The starting design was a helical minibinder of 76 residues that lay with its second and third helices against a largely loop-built surface of its target, a MIP18 family-like domain-containing protein from Chloroflexota. All structures and outcomes described here came from computational prediction, and none from experiment.

Target sequence: MLNEDMVRAALRNVYDPEIGLNIVDLGLVYNIDVVEEGKRVNIDMTLTTPACPAGPMIIDNAQKEVMTLRDVHPELAETKINLVWTPFWNPSLMSEDAKAELGYF

Starting design: SRLERRKREYLAKLRRMRREWKAQGGSPAMERILQEIERFVRGADELYELSTVFENMLELAILLFEREMRRKAARQ

Folding the sequences together gives this model.
């Protein structure tokens, strides 16, 4: 049955093209909620800035990437991505791997 | 207003950074990041948001620039 870890793994395929890191490692994914026994996925995510020109593309890619999980989990009917700004993103939200790559200690 | 003064200060800082980074061999990718920050600054309409997001973006931009410089040095 589809779960949050599977969704998060799919989201690791989605990149911010300016930074060259995936949105999970950047700390842009705030919440993943798999409901109705895997039929619906709700995702709260943000962007590094409200002015991010790649924002619409990142959100669209995230939607498409999660929906590819239907190939193995045919119960998945819908993915909803909510763009949120509270809290604003900050570098401390990055994964340890991303922090190490960028030299953020 | 305080908002407009803060924007002028941030834009001046971005201009100085652009000059410094160009002098150090900054790439088109780094120029795009500075342009993104500039767009945010010009469009912000509230002081808390302006200051908070600017500081986060600036910190990120510096980290990315330092990564680029490390990568260039490693090729030499």
């Amino acid at each position: 049955m589809l779960n949050e870890d599977m969704v998060r793994a799919a989201l690791r395929n989605v990149y911010d093209p300016e930074i060259g890191l995936n949105i999970v490692d950047l700390g842009l994914v705030y919440n993943i909620d798999v409901v109705e026994e895997g039929k619906r996925v709700n995702i709260d995510m943000t962007l590094t800035t409200p002015a991010c020109p790649a924002g619409p593309m990142i959100i669209d890619n995230a939607q498409k990437e999660v929906m590819t999980l239907r190939d193995v989990h045919p119960e998945l009917a819908e993915t909803k991505i909510n763009l949120v700004w509270t809290p604003f993103w900050n570098p401390s939200l990055m994964s340890e791997d991303a922090k190490a790559e960028l030299g953020y200690f | 207003s305080r908002l407009e003064r803060r924007k002028r200060e941030y834009l001046a800082k971005l201009r100085r950074m652009r000059r410094e980074w160009k002098a150090q061999g900054g790439s088109p990718a780094m120029e795009r990041i500075l342009q993104e920050i500039e767009r945010f600054v010009r469009g912000a309409d509230e002081l808390y948001e302006l200051s908070t997001v600017f500081e986060n973006m600036l910190e990120l931009a510096i980290l990315l620039f330092e990564r680029e410089m490390r990568r260039k040095a490693a090729r030499q």

On the binder's second helix, Arg32 formed a salt bridge with target Glu18, while Glu36 and Phe40 rested against the target loop running from Thr49 to Pro53. The third helix covered more ground. Binder Glu49 and Val53 met target Phe88, Asn56 hydrogen-bonded to the backbone of target Trp89, and Met57 touched target Thr49. Binder Leu60, Leu63 and Leu64 covered a hydrophobic patch that included target Ile19, Trp89 and Leu102, and near the end of the helix Arg67 and Arg71 paired with target Glu101.

Each mutant was compared with the parent sequence, meaning the best design up to that point. All substitutions were made in the binder.

The first mutant changed leucine 60 to phenylalanine, and it was predicted to bind far more weakly than the parent sequence. Leucine had sat against target Ile19, Thr48 and Trp89. The ring gave up Thr48 and reached Met94 and Leu102, and binder Glu59 gained a hydrogen bond to target Tyr104. However, binder Asn56, Leu63 and Leu64 lost their contacts with target Pro91, Leu102 and Ile19, respectively. The larger side chain probably made room for itself at its neighbours' expense.

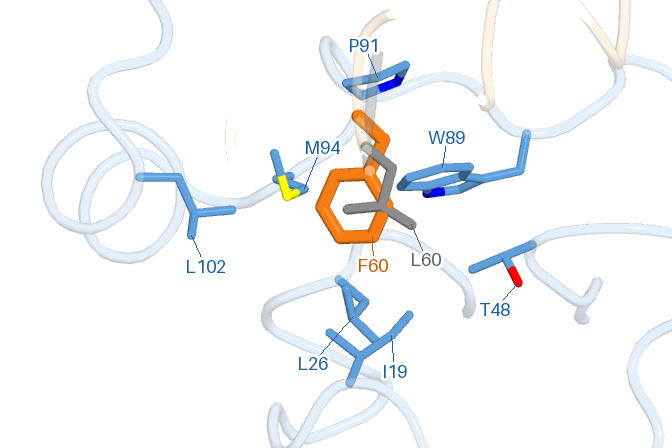
Leucine 60 to phenylalanine, with the old side chain in gray, the new one in orange and target residues, including Ile19, Trp89, Met94 and Leu102, in blue. Only one of the repeated predictions is pictured each time, with dashes for its possible hydrogen bonds; the text counts only contacts that most of the models share.

Once phenylalanine 40 was changed to glutamate and arginine 67 to phenylalanine, the binder was expected to hold the target far more loosely. Phe40 had covered target Pro50, and Arg67 had made a salt bridge to Glu101 and a hydrogen bond to the backbone of Ile19. The mutant could not be placed reliably, so its contacts were unknown. Putting a charge beside proline and removing one beside glutamate were both plausible costs, but they could not be separated.

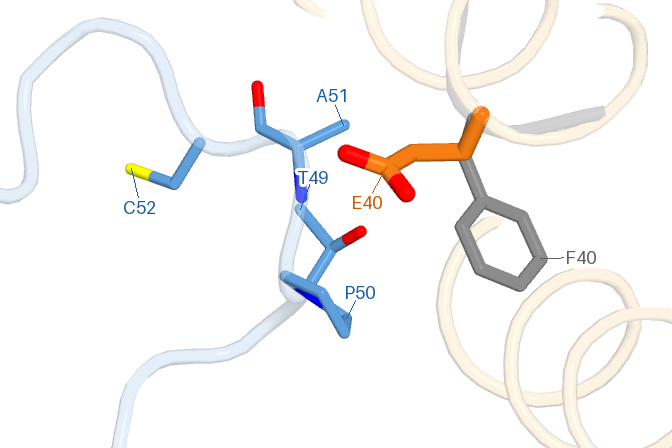
Phenylalanine 40 to glutamate, with the mutant overlaid on the earlier design's pose, near target Thr49, Pro50, Ala51 and Cys52.

Versus the parent sequence, the mutant combining glutamate 36 to tyrosine with valine 53 to isoleucine was predicted to be the weaker binder. Glu36 had touched target Thr49, Cys52 and Pro53, whereas tyrosine kept only Pro53. Isoleucine held on to Phe88 but traded Thr49 for Pro50. Both positions thus let go of target Thr49, which may have mattered, though neither substitution could be blamed individually.

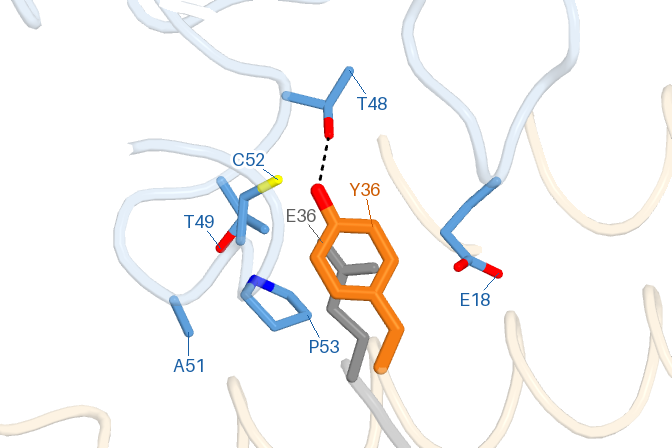
Glutamate 36 to tyrosine, shown with target Thr49, Cys52, Pro53 and nearby residues.

In the mutant with arginine 32 changed to tyrosine, predicted binding was greatly diminished. The arginine had paired with target Glu18, and neutral tyrosine could not supply that salt bridge. No dependable binding mode emerged, but the result suggested that this acidic part of the target favored a positive partner.

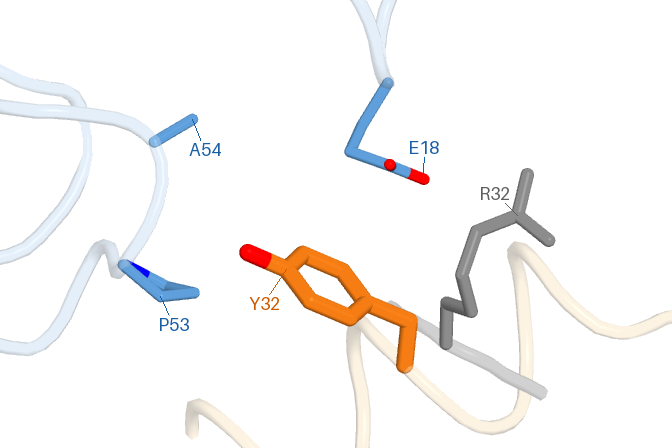
Arginine 32 to tyrosine, near target Glu18, Pro53 and Ala54.

With glutamate 59 changed to valine, computed binding was enhanced. Both side chains lay against target Pro91 and Tyr104, so the contacts did not explain the gain. A small nonpolar residue may have suited those rings because, unlike a carboxylate, it costs little to withdraw from water. Val59 was carried forward into the parent sequence.

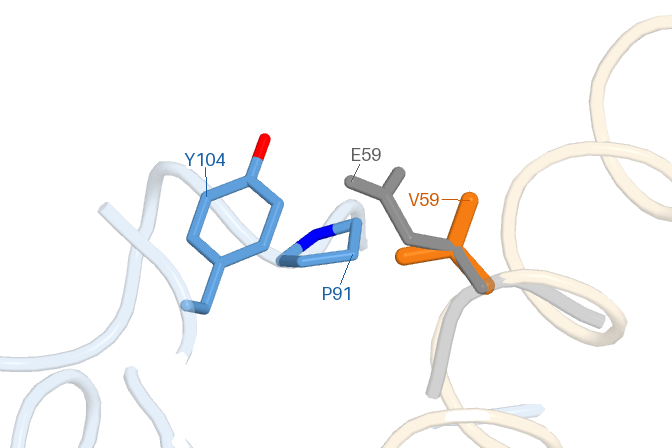
Glutamate 59 to valine, beside target Pro91 and Tyr104.

The next mutant took leucine 64 to phenylalanine and was modelled as binding far more weakly than the parent sequence. Leucine had rested on target Ile19, and with the ring in its place the complex had no trustworthy arrangement. As at position 60, the site may have lacked room for an aromatic side chain, however hydrophobic.

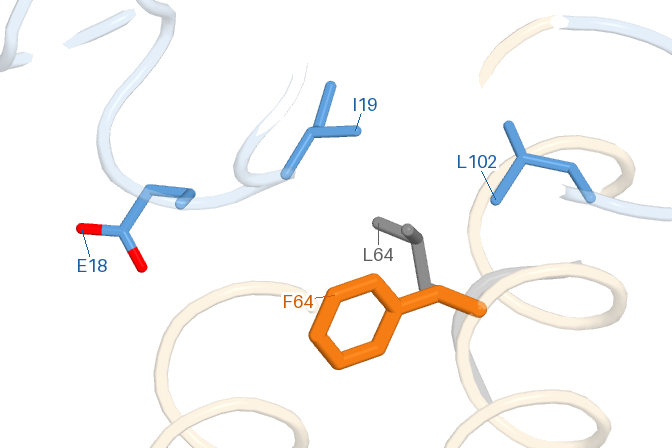
Leucine 64 to phenylalanine, near target Glu18, Ile19 and Leu102.

Once methionine 57 was changed to histidine, the predicted hold on the target became far looser. Histidine still touched target Thr49, as methionine had, but binder Glu36 lost its own contact with that residue. So small a difference hardly explained so large a drop. A rigid, polar ring was perhaps less able than flexible methionine to mould itself to the loop.

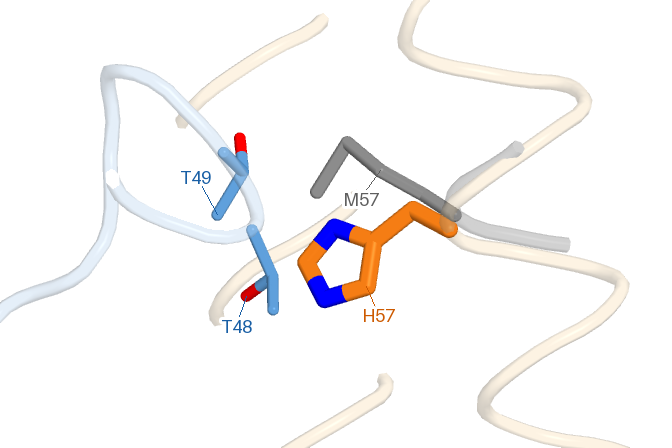
Methionine 57 to histidine, beside target Thr48 and Thr49.

Against the parent sequence, the mutant carrying glutamate 36 to isoleucine and leucine 60 to phenylalanine was expected to be much the weaker binder. The old side chains had touched target Thr49, Cys52 and Pro53 from position 36, and Ile19, Thr48 and Trp89 from position 60. The new ones could not be located with confidence. Since Phe60 had already fared badly alone, it may have sufficed here, leaving the effect of Ile36 unknown.

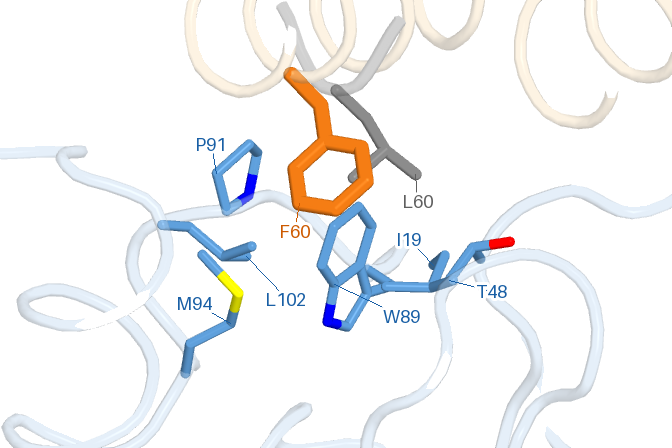
Leucine 60 to phenylalanine in the double mutant, with target Ile19, Thr48, Trp89 and surrounding residues.

For the mutant changing phenylalanine 40 to alanine, modelled binding was sharply diminished. The ring had covered target Pro50, whereas the methyl group only grazed Thr49 and Ala51. Binder Ile33 picked up target Glu18 and Met57 picked up Thr48, apparently without compensating. Aromatic rings fit well against proline, and losing that pairing was the likely cost.

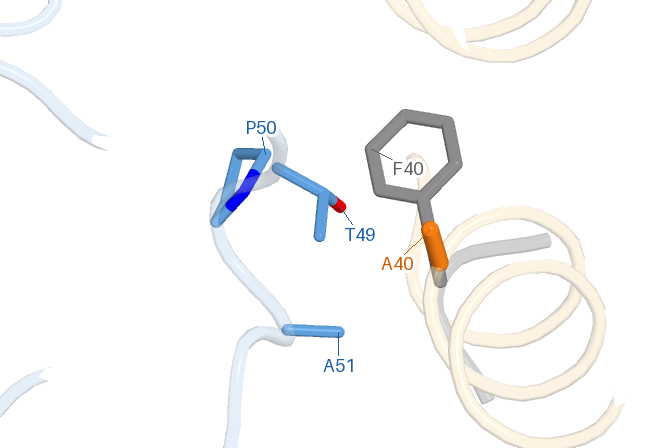
Phenylalanine 40 to alanine, near target Thr49, Pro50 and Ala51.

With glutamate 36 changed to arginine and glycine 43 to phenylalanine, binding was predicted to be enhanced. Arg36 left target Cys52 and Pro53, kept Thr49, formed salt bridges with Asp16 and Glu18, and hydrogen-bonded to Thr48. Position 43 had no consistent target contact before or after. Binder Arg39, Phe40 and Asn56 gained contacts with target Pro53, Thr49 and Trp89, respectively, while the Arg32 salt bridge, the Leu60 contact with Thr48 and the Arg67 hydrogen bond to Ile19 disappeared.

Reversing a charge near acidic residues was an attractive explanation, but Phe43 could also have helped, since replacing glycine often steadies a helix. Both substitutions joined Val59 in the parent sequence.

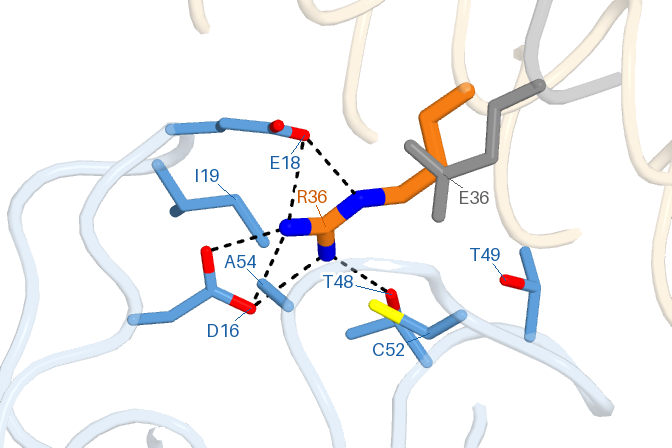
Glutamate 36 to arginine, with target Asp16, Glu18, Thr48, Thr49 and their neighbours.

A mutant pairing arginine 36 to threonine with valine 59 to leucine was computed to bind far more weakly than the parent sequence. Threonine touched only target Ala51 and Pro53, abandoning the salt bridges and hydrogen bond, while leucine kept valine's partners. Binder Arg32, Leu60 and Arg67 recovered their earlier interactions, but Arg39, Phe40 and Tyr48 lost target Pro53, Thr49 and Phe88, respectively. The contacts pointed toward position 36, although a cost from Leu59 could not be excluded.

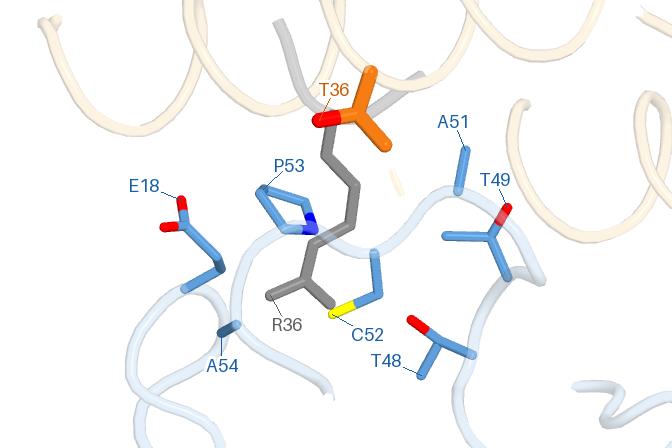
Arginine 36 to threonine, near target Glu18, Thr48, Ala51 and Pro53.

Once isoleucine 33 was changed to arginine, the binder was predicted to grip far more loosely, and no reliable complex was obtained. Isoleucine had lain against target Glu18 and Ile19. A nearby acid was evidently not enough to make arginine welcome, perhaps because the position needed nonpolar packing or because Arg32 and Arg36 already crowded the area with positive charge.

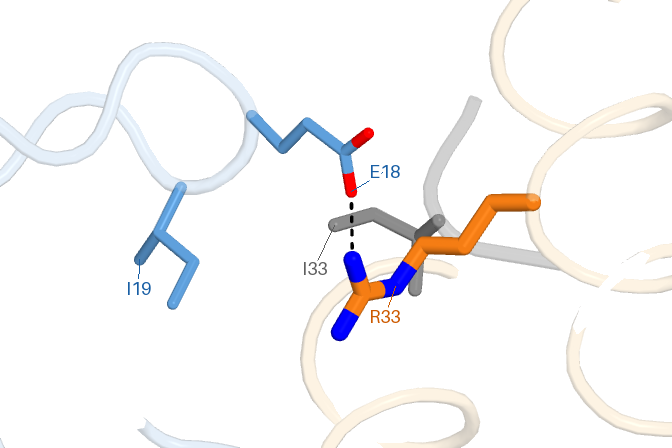
Isoleucine 33 to arginine, beside target Glu18 and Ile19.

Versus the parent sequence, the mutant returning valine 59 to glutamate was predicted to be about an equally good binder. Target Pro91 and Tyr104 remained its partners, although binder Leu64 lost touch with target Ile19. Valine's earlier advantage therefore seemed to depend on the rest of the sequence, and any preference for a nonpolar residue here was not a firm one. The parent sequence kept Val59.

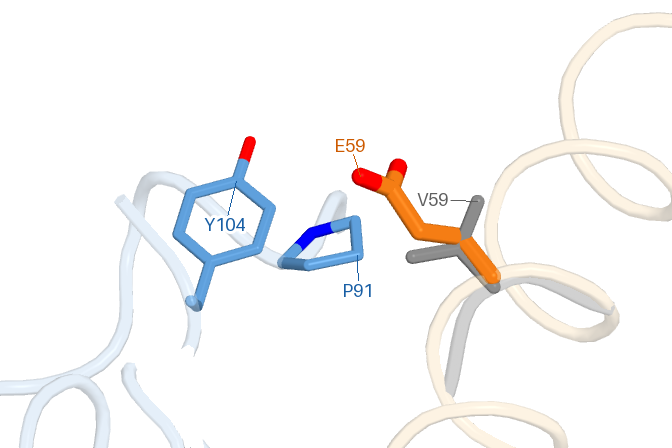
Valine 59 to glutamate, beside target Pro91 and Tyr104.

The substitution of phenylalanine 40 to alanine was then made in the current parent sequence, and predicted binding was diminished. The ring had spanned target Thr49 and Pro50, and alanine retained only Thr49. The penalty was milder than before, possibly because Arg36 now helped secure this helix, but in both settings uncovering Pro50 went with a poorer outcome.

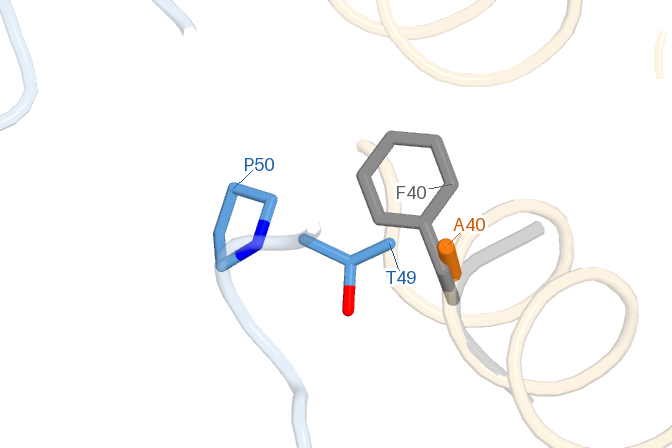
Phenylalanine 40 to alanine, beside target Thr49 and Pro50.

With arginine 36 changed to lysine, modelled binding was reduced. Lysine preserved the salt bridges to target Asp16 and Glu18 but lost the hydrogen bond to Thr48 and the contact with Thr49, and binder Leu64 slipped from target Ile19. This single substitution suggested that charge was only part of arginine's contribution. Its broad guanidinium group can bond in several directions at once, which lysine's compact amine does less well.

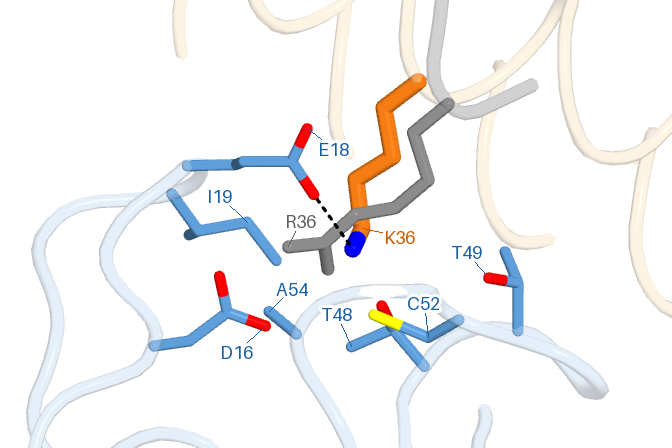
Arginine 36 to lysine, with target Asp16, Glu18, Thr48, Thr49 and their neighbours.

A mutant changing glycine 26 to alanine was predicted to bind more strongly than the parent sequence. The residue lay in a binder loop and had no lasting contact with the target in either form, so interface contacts did not account for the result. Alanine may have restricted the loop and steadied the fold. Ala26 was kept.

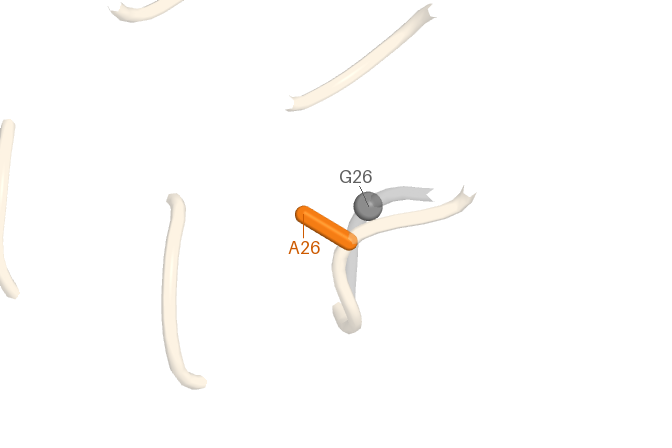
Glycine 26 to alanine, with no target residue close enough to be drawn.

That mutant was the best design overall, predicted to bind far better than the starting design and with a confidently modelled interface. It carried Ala26, Arg36, Phe43 and Val59, and in this complex Phe43 did touch target Ala51.

Final design: SRLERRKREYLAKLRRMRREWKAQGASPAMERILQRIERFVRFADELYELSTVFENMLVLAILLFEREMRRKAARQ

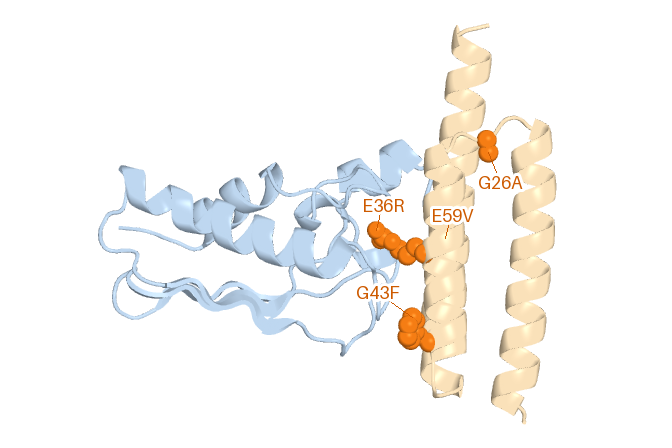
The whole final complex, with the target in pale blue, the binder in pale orange and the side chains that differ from the start as orange spheres.

Taken together, the predictions favored a binder that met each part of this target with matching chemistry. Target Asp16 and Glu18 were best served by arginine at binder position 36, which also reached Thr48 and was preferred to lysine. Arginine was preferred to tyrosine at position 32, at least before Arg36 took over the salt bridge. The target loop around Thr49 and Pro50 favored a ring at position 40 and flexible methionine at 57, while the patch around Ile19 favored aliphatic residues, namely Ile33, Leu60 and Leu64. Binder Asn56 at the backbone of target Trp89, and Arg67 and Arg71 at target Glu101, were present in both the starting and final interfaces, though none was tested alone. Position 59 accepted valine or glutamate, and alanine was favored over glycine at loop position 26, away from the target. The changes to avoid, according to the predictions, were phenylalanine at 60 or 64, histidine at 57, arginine at 33, and trimming the ring at 40 to alanine.